# A nanobody against a thioredoxin-like protein

The nanobody covered a strand on the target's surface, together with neighbouring loops and parts of the adjacent helices. The target was a thioredoxin-like fold domain-containing protein from a hydrothermal vent metagenome, and the sequence may represent one domain of it.

Target: MRVNIQLILGKQTTQSQATQNIWQSTCDDMALSLQVASTENEDGQLLVETLALRTLPALVVDSRVIAVGHPDKISATKILQSLKEKN

Starting nanobody: QVQLQESGGGLVQAGGSLRLSCAASGNILGIKNAGWYRQAPGKERELVASITANGSTNYADSVKGRFTISRDNAKNTVYLQMNSLKPEDTAVYYCAADVLVRQPGFYVLTSEYDYWGQGTQVTVSS

The two are predicted to dock like this:
């Protein structure tokens, strides 16, 4: 199964880096590819506008916002596993 | 708890109009994808209209040009404007939506269209 998983970050902070590391690690564990963008550049700004994102960081799967904020590793794993099981 | 509440149904003569509302409440950040479905007696529930979080819409062929789905994100509300109503539009109308639900430190999307309202009756007389 091929899915488009994107993490859109706001301002770079220690917390946003920790959240990126959690989502990346979770995707790696599940052999999933993660694309990362930040509102500090045009690609991230365009994604926020196109997807109507109001709160960041946001995890987006196939153009749908799945999670917002800063989940821990256990929560991130459950979120992505739930999506695979539904499909 | 997350709840969806439909309103705006009723009895209307053919050619008339109704506006349905679906308000979401609870510990949520907002409605993402949403849709209106209808079910007439003895028939299967069918999709009438859908709207994505970014405003893209889709309509059943039977309602194109007559019905308009819209949303007000500040009110966590989705609308269905129904114009030029026909007797075959008679049905119970249901709202369904994905919502972002509060968790400690984050919000997470519920399963796609797992939250449904109780329905509102629309009756179109000839």
């Amino acid at each position: 199964m091929r899915v488009n998983i994107q993490l859109i970050l706001g301002k770079q902070t220690t917390q946003s880096q920790a959240t990126q590391n959690i989502w990346q690690s979770t995707c790696d564990d599940m052999a999933l590819s993660l694309q990362v963008a930040s509102t500090e550049n045009e690609d991230g700004q365009l994604l926020v506008e196109t997807l109507a994102l109001r709160t960041l960081p946001a995890l987006v799967v196939d153009s749908r916002v799945i999670a917002v904020g800063h989940p821990d590793k256990i929560s991130a794993t459950k979120i992505l596993q739930s999506l695979k099981e539904k499909n | 708890q997350v709840q969806l509440q439909e309103s705006g149904g009723g009895l209307v003569q053919a050619g008339g109009s109704l506006r349905l509302s679906c308000a979401a409440s609870g510990n949520i950040l907002g409605i993402k994808n949403a849709g209106w479905y209808r079910q007439a007696p003895g028939k299967e529930r069918e999709l009438v209209a859908s709207i994505t979080a970014n405003g893209s819409t889709n309509y059943a062929d039977s309602v194109k040009g007559r019905f308009t789905i819209s949303r007000d994100n500040a009110k966590n509300t989705v609308y269905l404007q129904m114009n030029s109503l026909k007797p075959e539009d008679t049905a119970v109308y249901y709202c369904a939506a994905d919502v972002l639900v509060r968790q400690p430190g984050f919000y997470v999307l519920t399963s796609e269209y797992d939250y449904w309202g109780q329905g509102t009756q629309v009756t179109v007389s000839s």

All structures and outcomes here were computed predictions, and none came from an experiment. Residues are numbered sequentially along each chain, without an antibody numbering scheme.

In the starting model, the binder's CDR3 ran along the target strand, with Gly105, Tyr107 and Leu109 forming backbone hydrogen bonds to the target's His70, Val68 and Ile66, respectively. Each design was made from the best design so far and compared with it.

## CDR1 and the target strand

G30Y/K32E was predicted to improve binding greatly. The binder's Gly30 had made no consistent contact, whereas Tyr30 lay against the target's Arg54. Glu32 kept the lysine's packing on target Val65 and added a hydrogen bond to its backbone. In the binder's framework, Asn73 also met Arg54, and Arg71 came close to it despite their like charges. An aromatic ring and a less positive CDR1 plausibly suited this arginine-bearing surface, although their contributions could not be separated. Both mutations were carried forward.

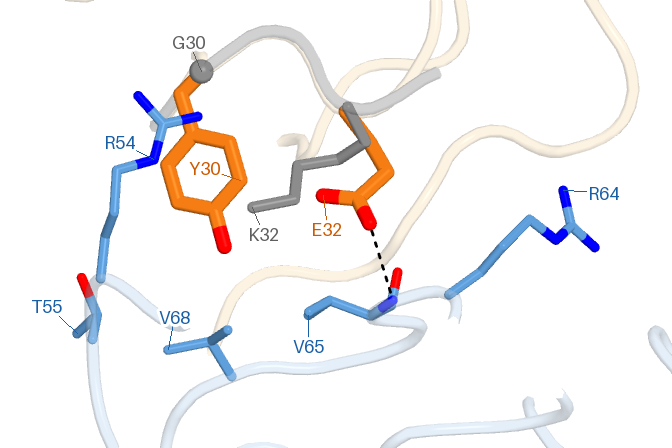
G30Y/K32E near target Arg54, Val65 and Arg64, with old side chains in gray, new ones in orange and target residues in blue. Only one of the repeated predictions is pictured each time, with dashes for its possible hydrogen bonds; the text counts only contacts that most of the models share.

## Along CDR3

With Q103G/S111A, predicted affinity fell sharply. The binder's Gln103 had lacked a stable target contact, and Ser111 had only grazed the target's Lys86. The variant could not be placed reliably on the target, and those sparse contacts did not explain why. Added flexibility from glycine was one possibility. The pair was dropped.

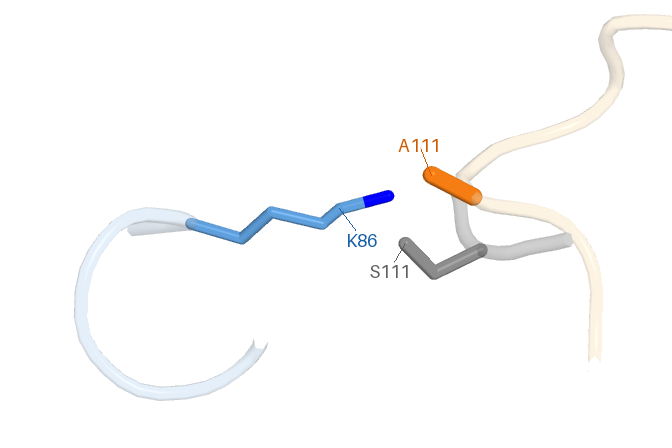
S111A beside target Lys86.

L29F/L109M made the modelled interaction much weaker and was discarded. The binder's Leu29 had rested on target Val68, while Leu109 had packed against Ile66 and paired with its backbone. No dependable binding arrangement emerged for the variant. Both replacements were hydrophobic, so shape may have mattered, but the loss could not be assigned to either.

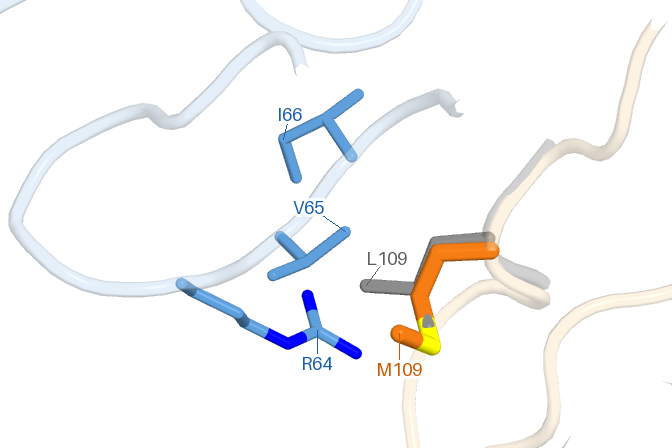
L109M with target Arg64, Val65 and Ile66.

E112D left predicted affinity essentially unchanged. Glutamate and aspartate both made only marginal contact with the target's Lys86, so shortening this peripheral side chain while keeping its charge apparently mattered little. The binder retained Glu112.

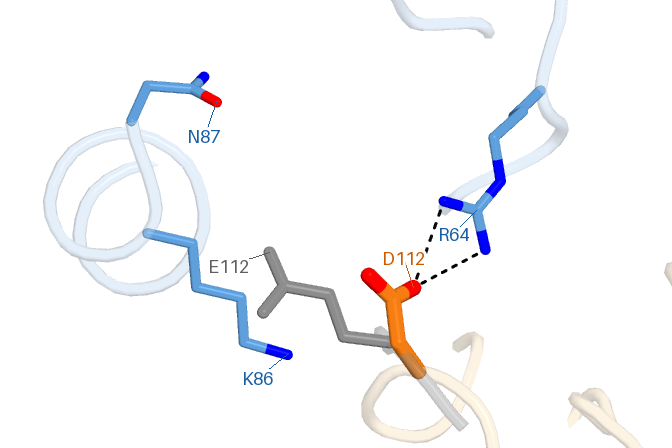
E112D near target Arg64, Lys86 and Asn87.

G105S was predicted to impair binding severely and was not kept. The binder's Gly105 had hydrogen bonded to the target's His70, backbone to backbone, and with serine the nanobody's position became uncertain. Glycine readily adopts backbone angles that are costly for other residues, which may have helped the loop meet His70.

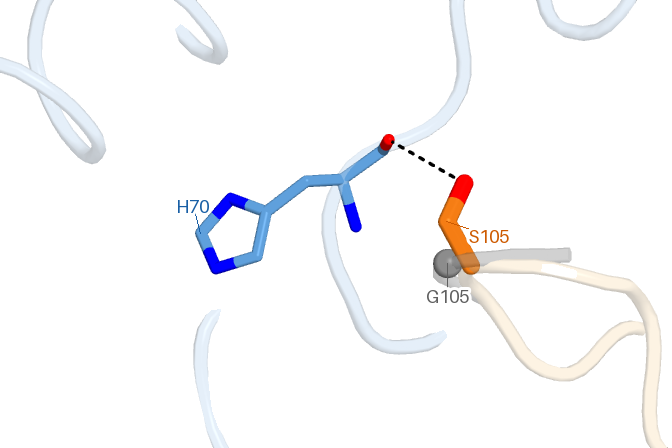
G105S beside target His70.

## Around Arg64 and Ile79 of the target

The modelled interaction got stronger with N33D. The binder's Asn33 had only brushed the target's Arg64, whereas Asp33 formed a salt bridge with it. The two side chains are nearly the same size, so the negative charge was the likely source of the gain. This became the best design so far.

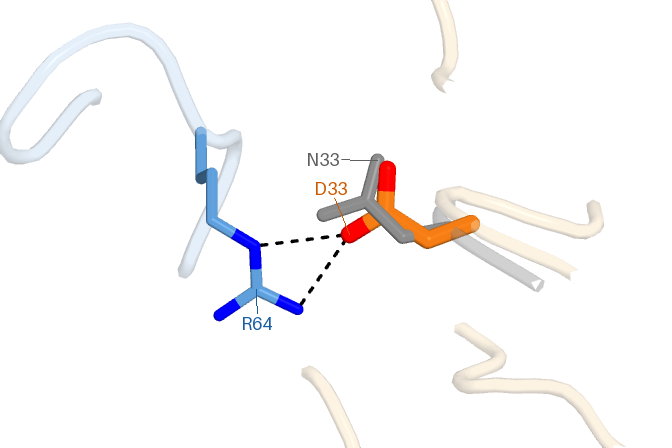
N33D beside target Arg64.

Predicted affinity rose with A53G/V108L. In the binder's CDR2, Ala53 had lightly touched target Ala52, and Gly53 lightly touched both Leu51 and Ala52. Leu108 packed against the target's helical Ile79, as valine had, while the hydrogen bond from binder Ser111 to target Lys86 disappeared. Leucine may have filled the hydrophobic space better, or glycine may have let CDR2 settle closer, but neither was tested alone. Both were carried forward.

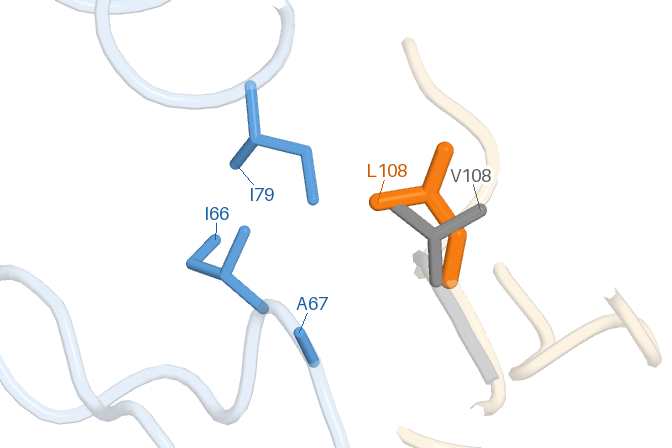
V108L among target Ile66, Ala67 and Ile79.

## The target's Val65 and Ile66 and the flanking loops

I31F/L109W was predicted to impair binding heavily. The binder's Phe31 preserved the backbone hydrogen bond that Ile31 had made to target Arg54, but the nanobody shifted. Trp109 packed and paired with target Val68, where leucine had engaged Ile66. Binder Tyr107 moved to pair with His70, displacing Gly105, and Phe106 left Gly69 and gained contact with Asp72. The hydrogen bond from binder Glu32 to Val65 was also lost. CDR3 had in effect slid along the target strand, perhaps because tryptophan was too bulky for leucine's place. Neither mutation was kept.

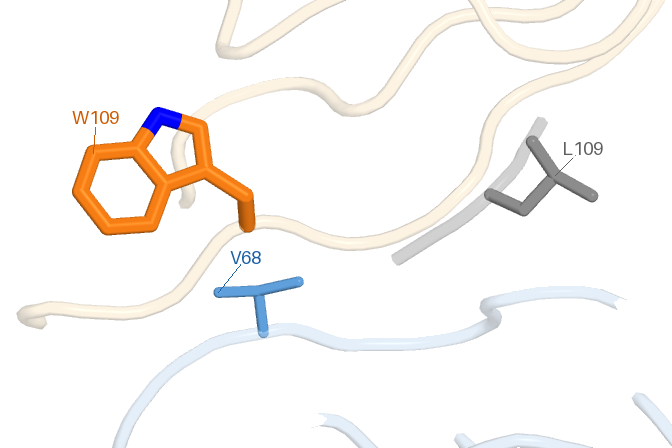
L109W and target Val68, with the old binder superimposed on the new pose.

For N54F/L109F, the modelled interaction was far weaker. The binder's Phe54 lay on target Leu51, as asparagine had. Phe109, however, scarcely reached Ile66, losing leucine's packing and backbone pairing, and binder Ile31 lost its hydrogen bond to the target's Arg54. A rigid ring may have fitted poorly beside the strand, though the CDR2 mutation could also have contributed. The pair was set aside.

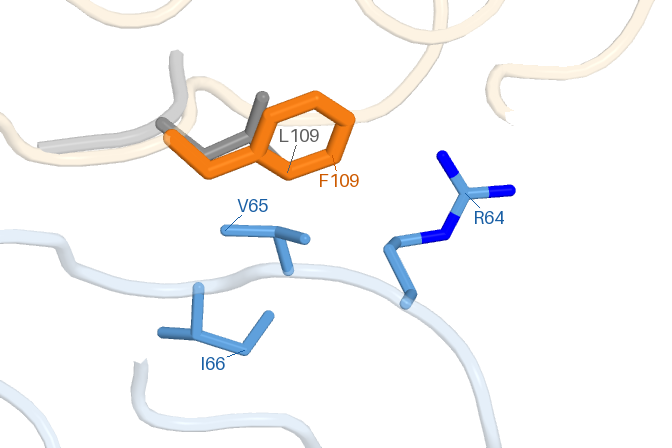
L109F with target Arg64, Val65 and Ile66.

L100D/L109W lowered predicted affinity steeply and was rejected. The binder's Leu100 and Leu109 had covered the target's Val65 and Ile66, respectively, and the variant had no well-defined placement. Burying aspartate against valine would cost hydration without supplying a charged partner, and tryptophan might have crowded the strand. Either could have accounted for the result.

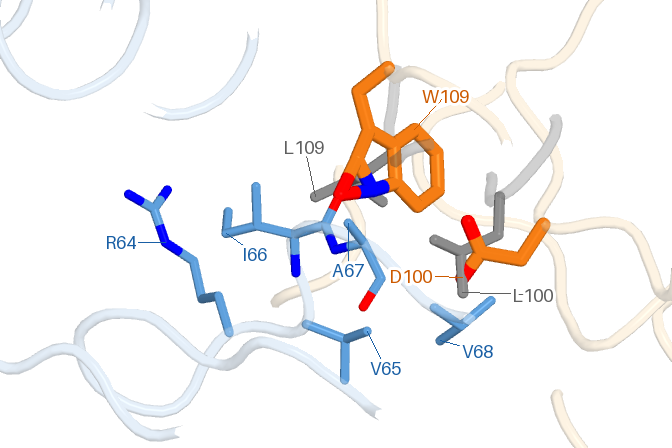
L100D/L109W along the target strand from Arg64 to Val68.

## The CDR3 tip and the target's His70 loop

With F106L, the modelled interaction got weaker. The binder's Phe106 had spanned the target's Gly69, Pro71, Ser75 and Ile79, where loop meets helix. Leucine retained only Gly69, and new packing between binder Leu108 and target Ile66 did not make up the difference. The broad ring seemed necessary to reach across to the helix, and Phe106 stayed.

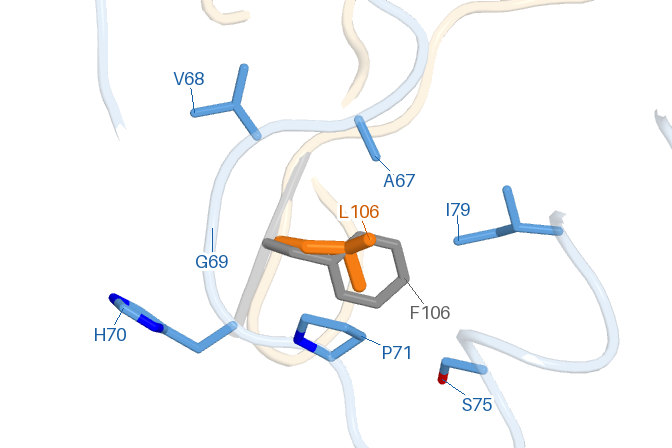
F106L among target Gly69, Pro71, Ser75, Ile79 and neighbouring residues.

Y107E/S111A brought a large fall in predicted affinity and was dropped. The binder's Tyr107 had paired with the backbone of target Val68, while Ser111 by then had no lasting contact. The variant's position on the target was unresolved. Glutamate can make the same backbone bonds but favors strand geometry less than tyrosine, which offered a possible explanation. A contribution from S111A could not be excluded.

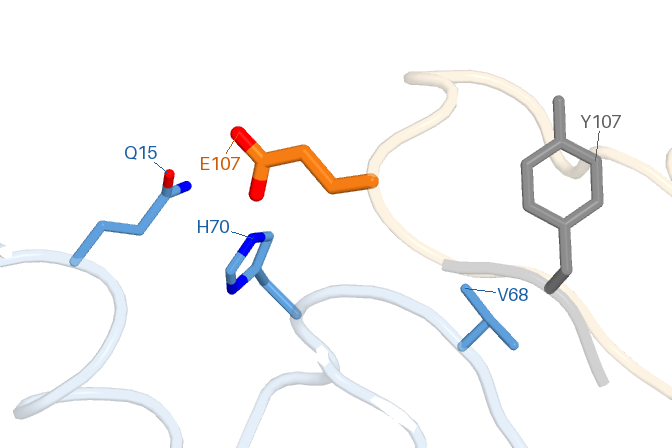
Y107E near target Gln15, Val68 and His70, with the variant superimposed on the earlier design's pose.

G105S/Y107T was predicted to impair binding strongly and was not retained. Both binder positions had paired with the target backbone, at His70 and Val68, and the variant yielded no trustworthy arrangement. Threonine suits strands well, so strand preference was unlikely to be the explanation here. Serine alone had already been unfavorable in an earlier background, leaving the effect of removing the tyrosine unclear.

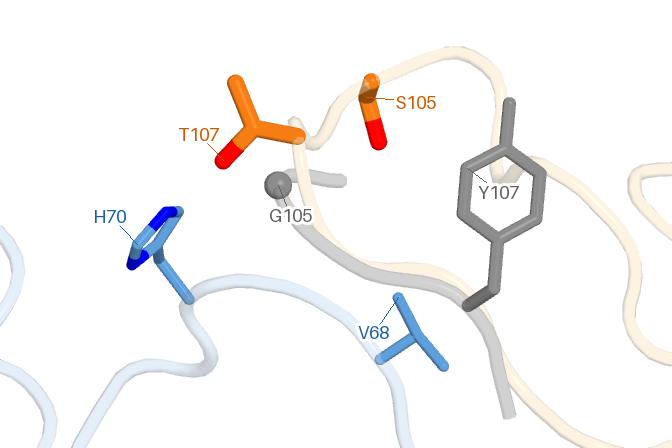
G105S/Y107T near target Val68 and His70, with the variant superimposed on the earlier design's pose.

G105S alone, now in the background containing Asp33, Gly53 and Leu108, reduced predicted affinity, though less drastically than before. Ser105 kept glycine's backbone pairing with target His70 and added a side-chain hydrogen bond to that residue's backbone. The contacts therefore did not explain the decline, which may have reflected strain in the loop. Glycine was kept.

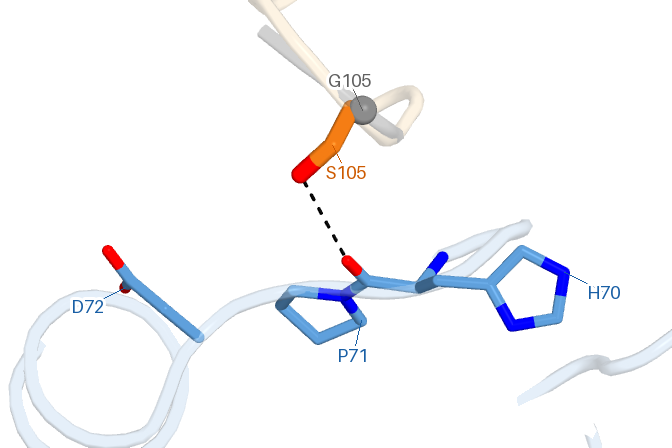
G105S beside target His70, Pro71 and Asp72.

D33N/G105P weakened the modelled interaction considerably. Returning to asparagine reduced the salt bridge with target Arg64 to a glancing contact. Pro105, which has no backbone NH and constrains the chain, lost the hydrogen bond to His70 and only skimmed it and Gly69. Binder Leu100 gained packing on target Val68, but each mutation had removed a polar interaction and both probably contributed. Neither was adopted.

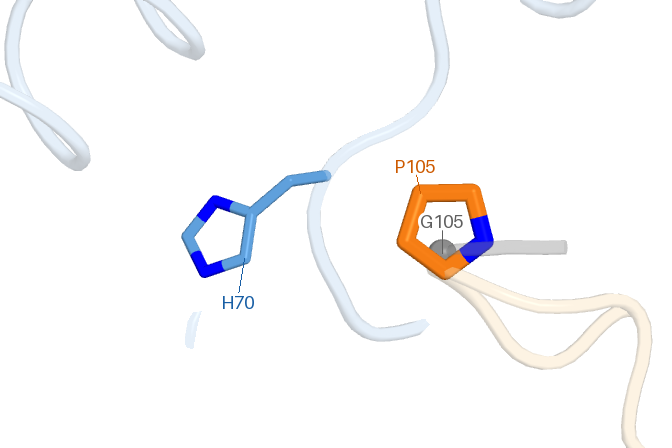
G105P beside target His70.

## Side chains facing the target's Ile79 and Arg64

Predicted affinity fell a long way with L108N. The binder's Asn108 still lay against target Ile79, as leucine had, so the contact survived while its chemistry changed. An amide on this hydrophobic surface would probably give up hydrogen bonds to water without replacing them, a cost that neither valine nor leucine paid. Leu108 was retained.

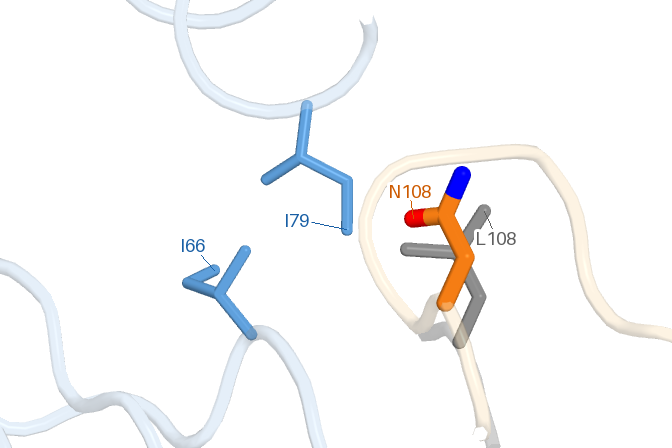
L108N with target Ile66 and Ile79.

D33S made little difference to the modelled interaction. Ser33 lost aspartate's salt bridge and hardly met the target's Arg64, but binder Glu32 formed a salt bridge with that arginine, giving up its hydrogen bond to the Val65 backbone. The neighbouring acid apparently compensated, which it had not done when position 33 was asparagine. Asp33 stayed in place.

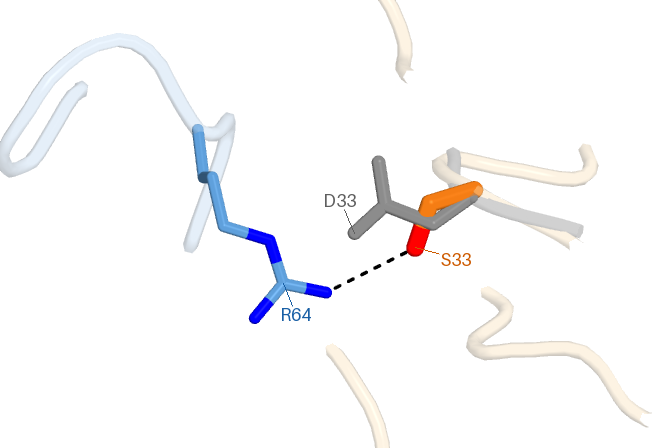
D33S beside target Arg64.

## The resulting interface

The best design overall carried G30Y/K32E/N33D/A53G/V108L. Its interface was modelled with confidence, and it was predicted to bind far better than the starting nanobody.

Final nanobody: QVQLQESGGGLVQAGGSLRLSCAASGNILYIEDAGWYRQAPGKERELVASITGNGSTNYADSVKGRFTISRDNAKNTVYLQMNSLKPEDTAVYYCAADVLVRQPGFYLLTSEYDYWGQGTQVTVSS

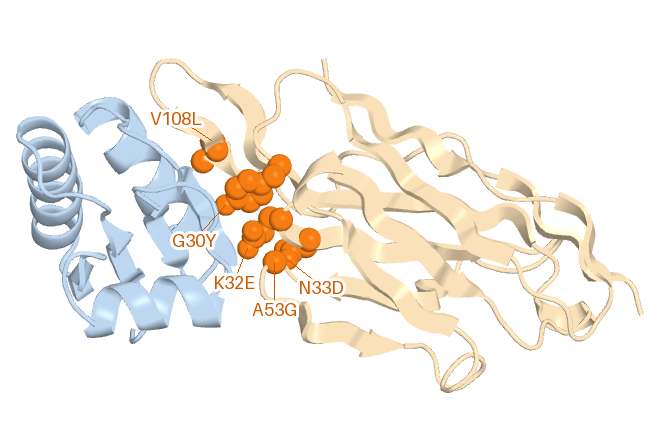
The whole final complex, with the target in pale blue, the binder in pale orange and side chains that differ from the start as orange spheres.

The predictions favored a CDR3 paired with the target backbone at Ile66, Val68 and His70, through binder Leu109, Tyr107 and Gly105. Around this pairing, they favored a broad aromatic ring at binder position 106, reaching target Pro71, Ser75 and Ile79, and an aliphatic side chain at 108 against Ile79. Leucines at 29, 100 and 109 covered the target's Val68, Val65 and Ile66.

The target's arginines called for different partners. Arg64 was best served by acids, namely the binder's Asp98 and a CDR1 carboxylate from Asp33 or, with serine there, Glu32. Arg54 was met by the ring of Tyr30, the backbone of Ile31 and framework Asn73, although the benefit of Tyr30 was seen only together with Glu32.

The clearest changes to avoid were serine at binder position 105, leucine at 106 and a polar amide at 108. Proline at 105, aspartate at 100 and every replacement tried for Tyr107 or Leu109 also appeared only in designs with much lower predicted affinity, but always alongside another mutation, so the case against each was less direct.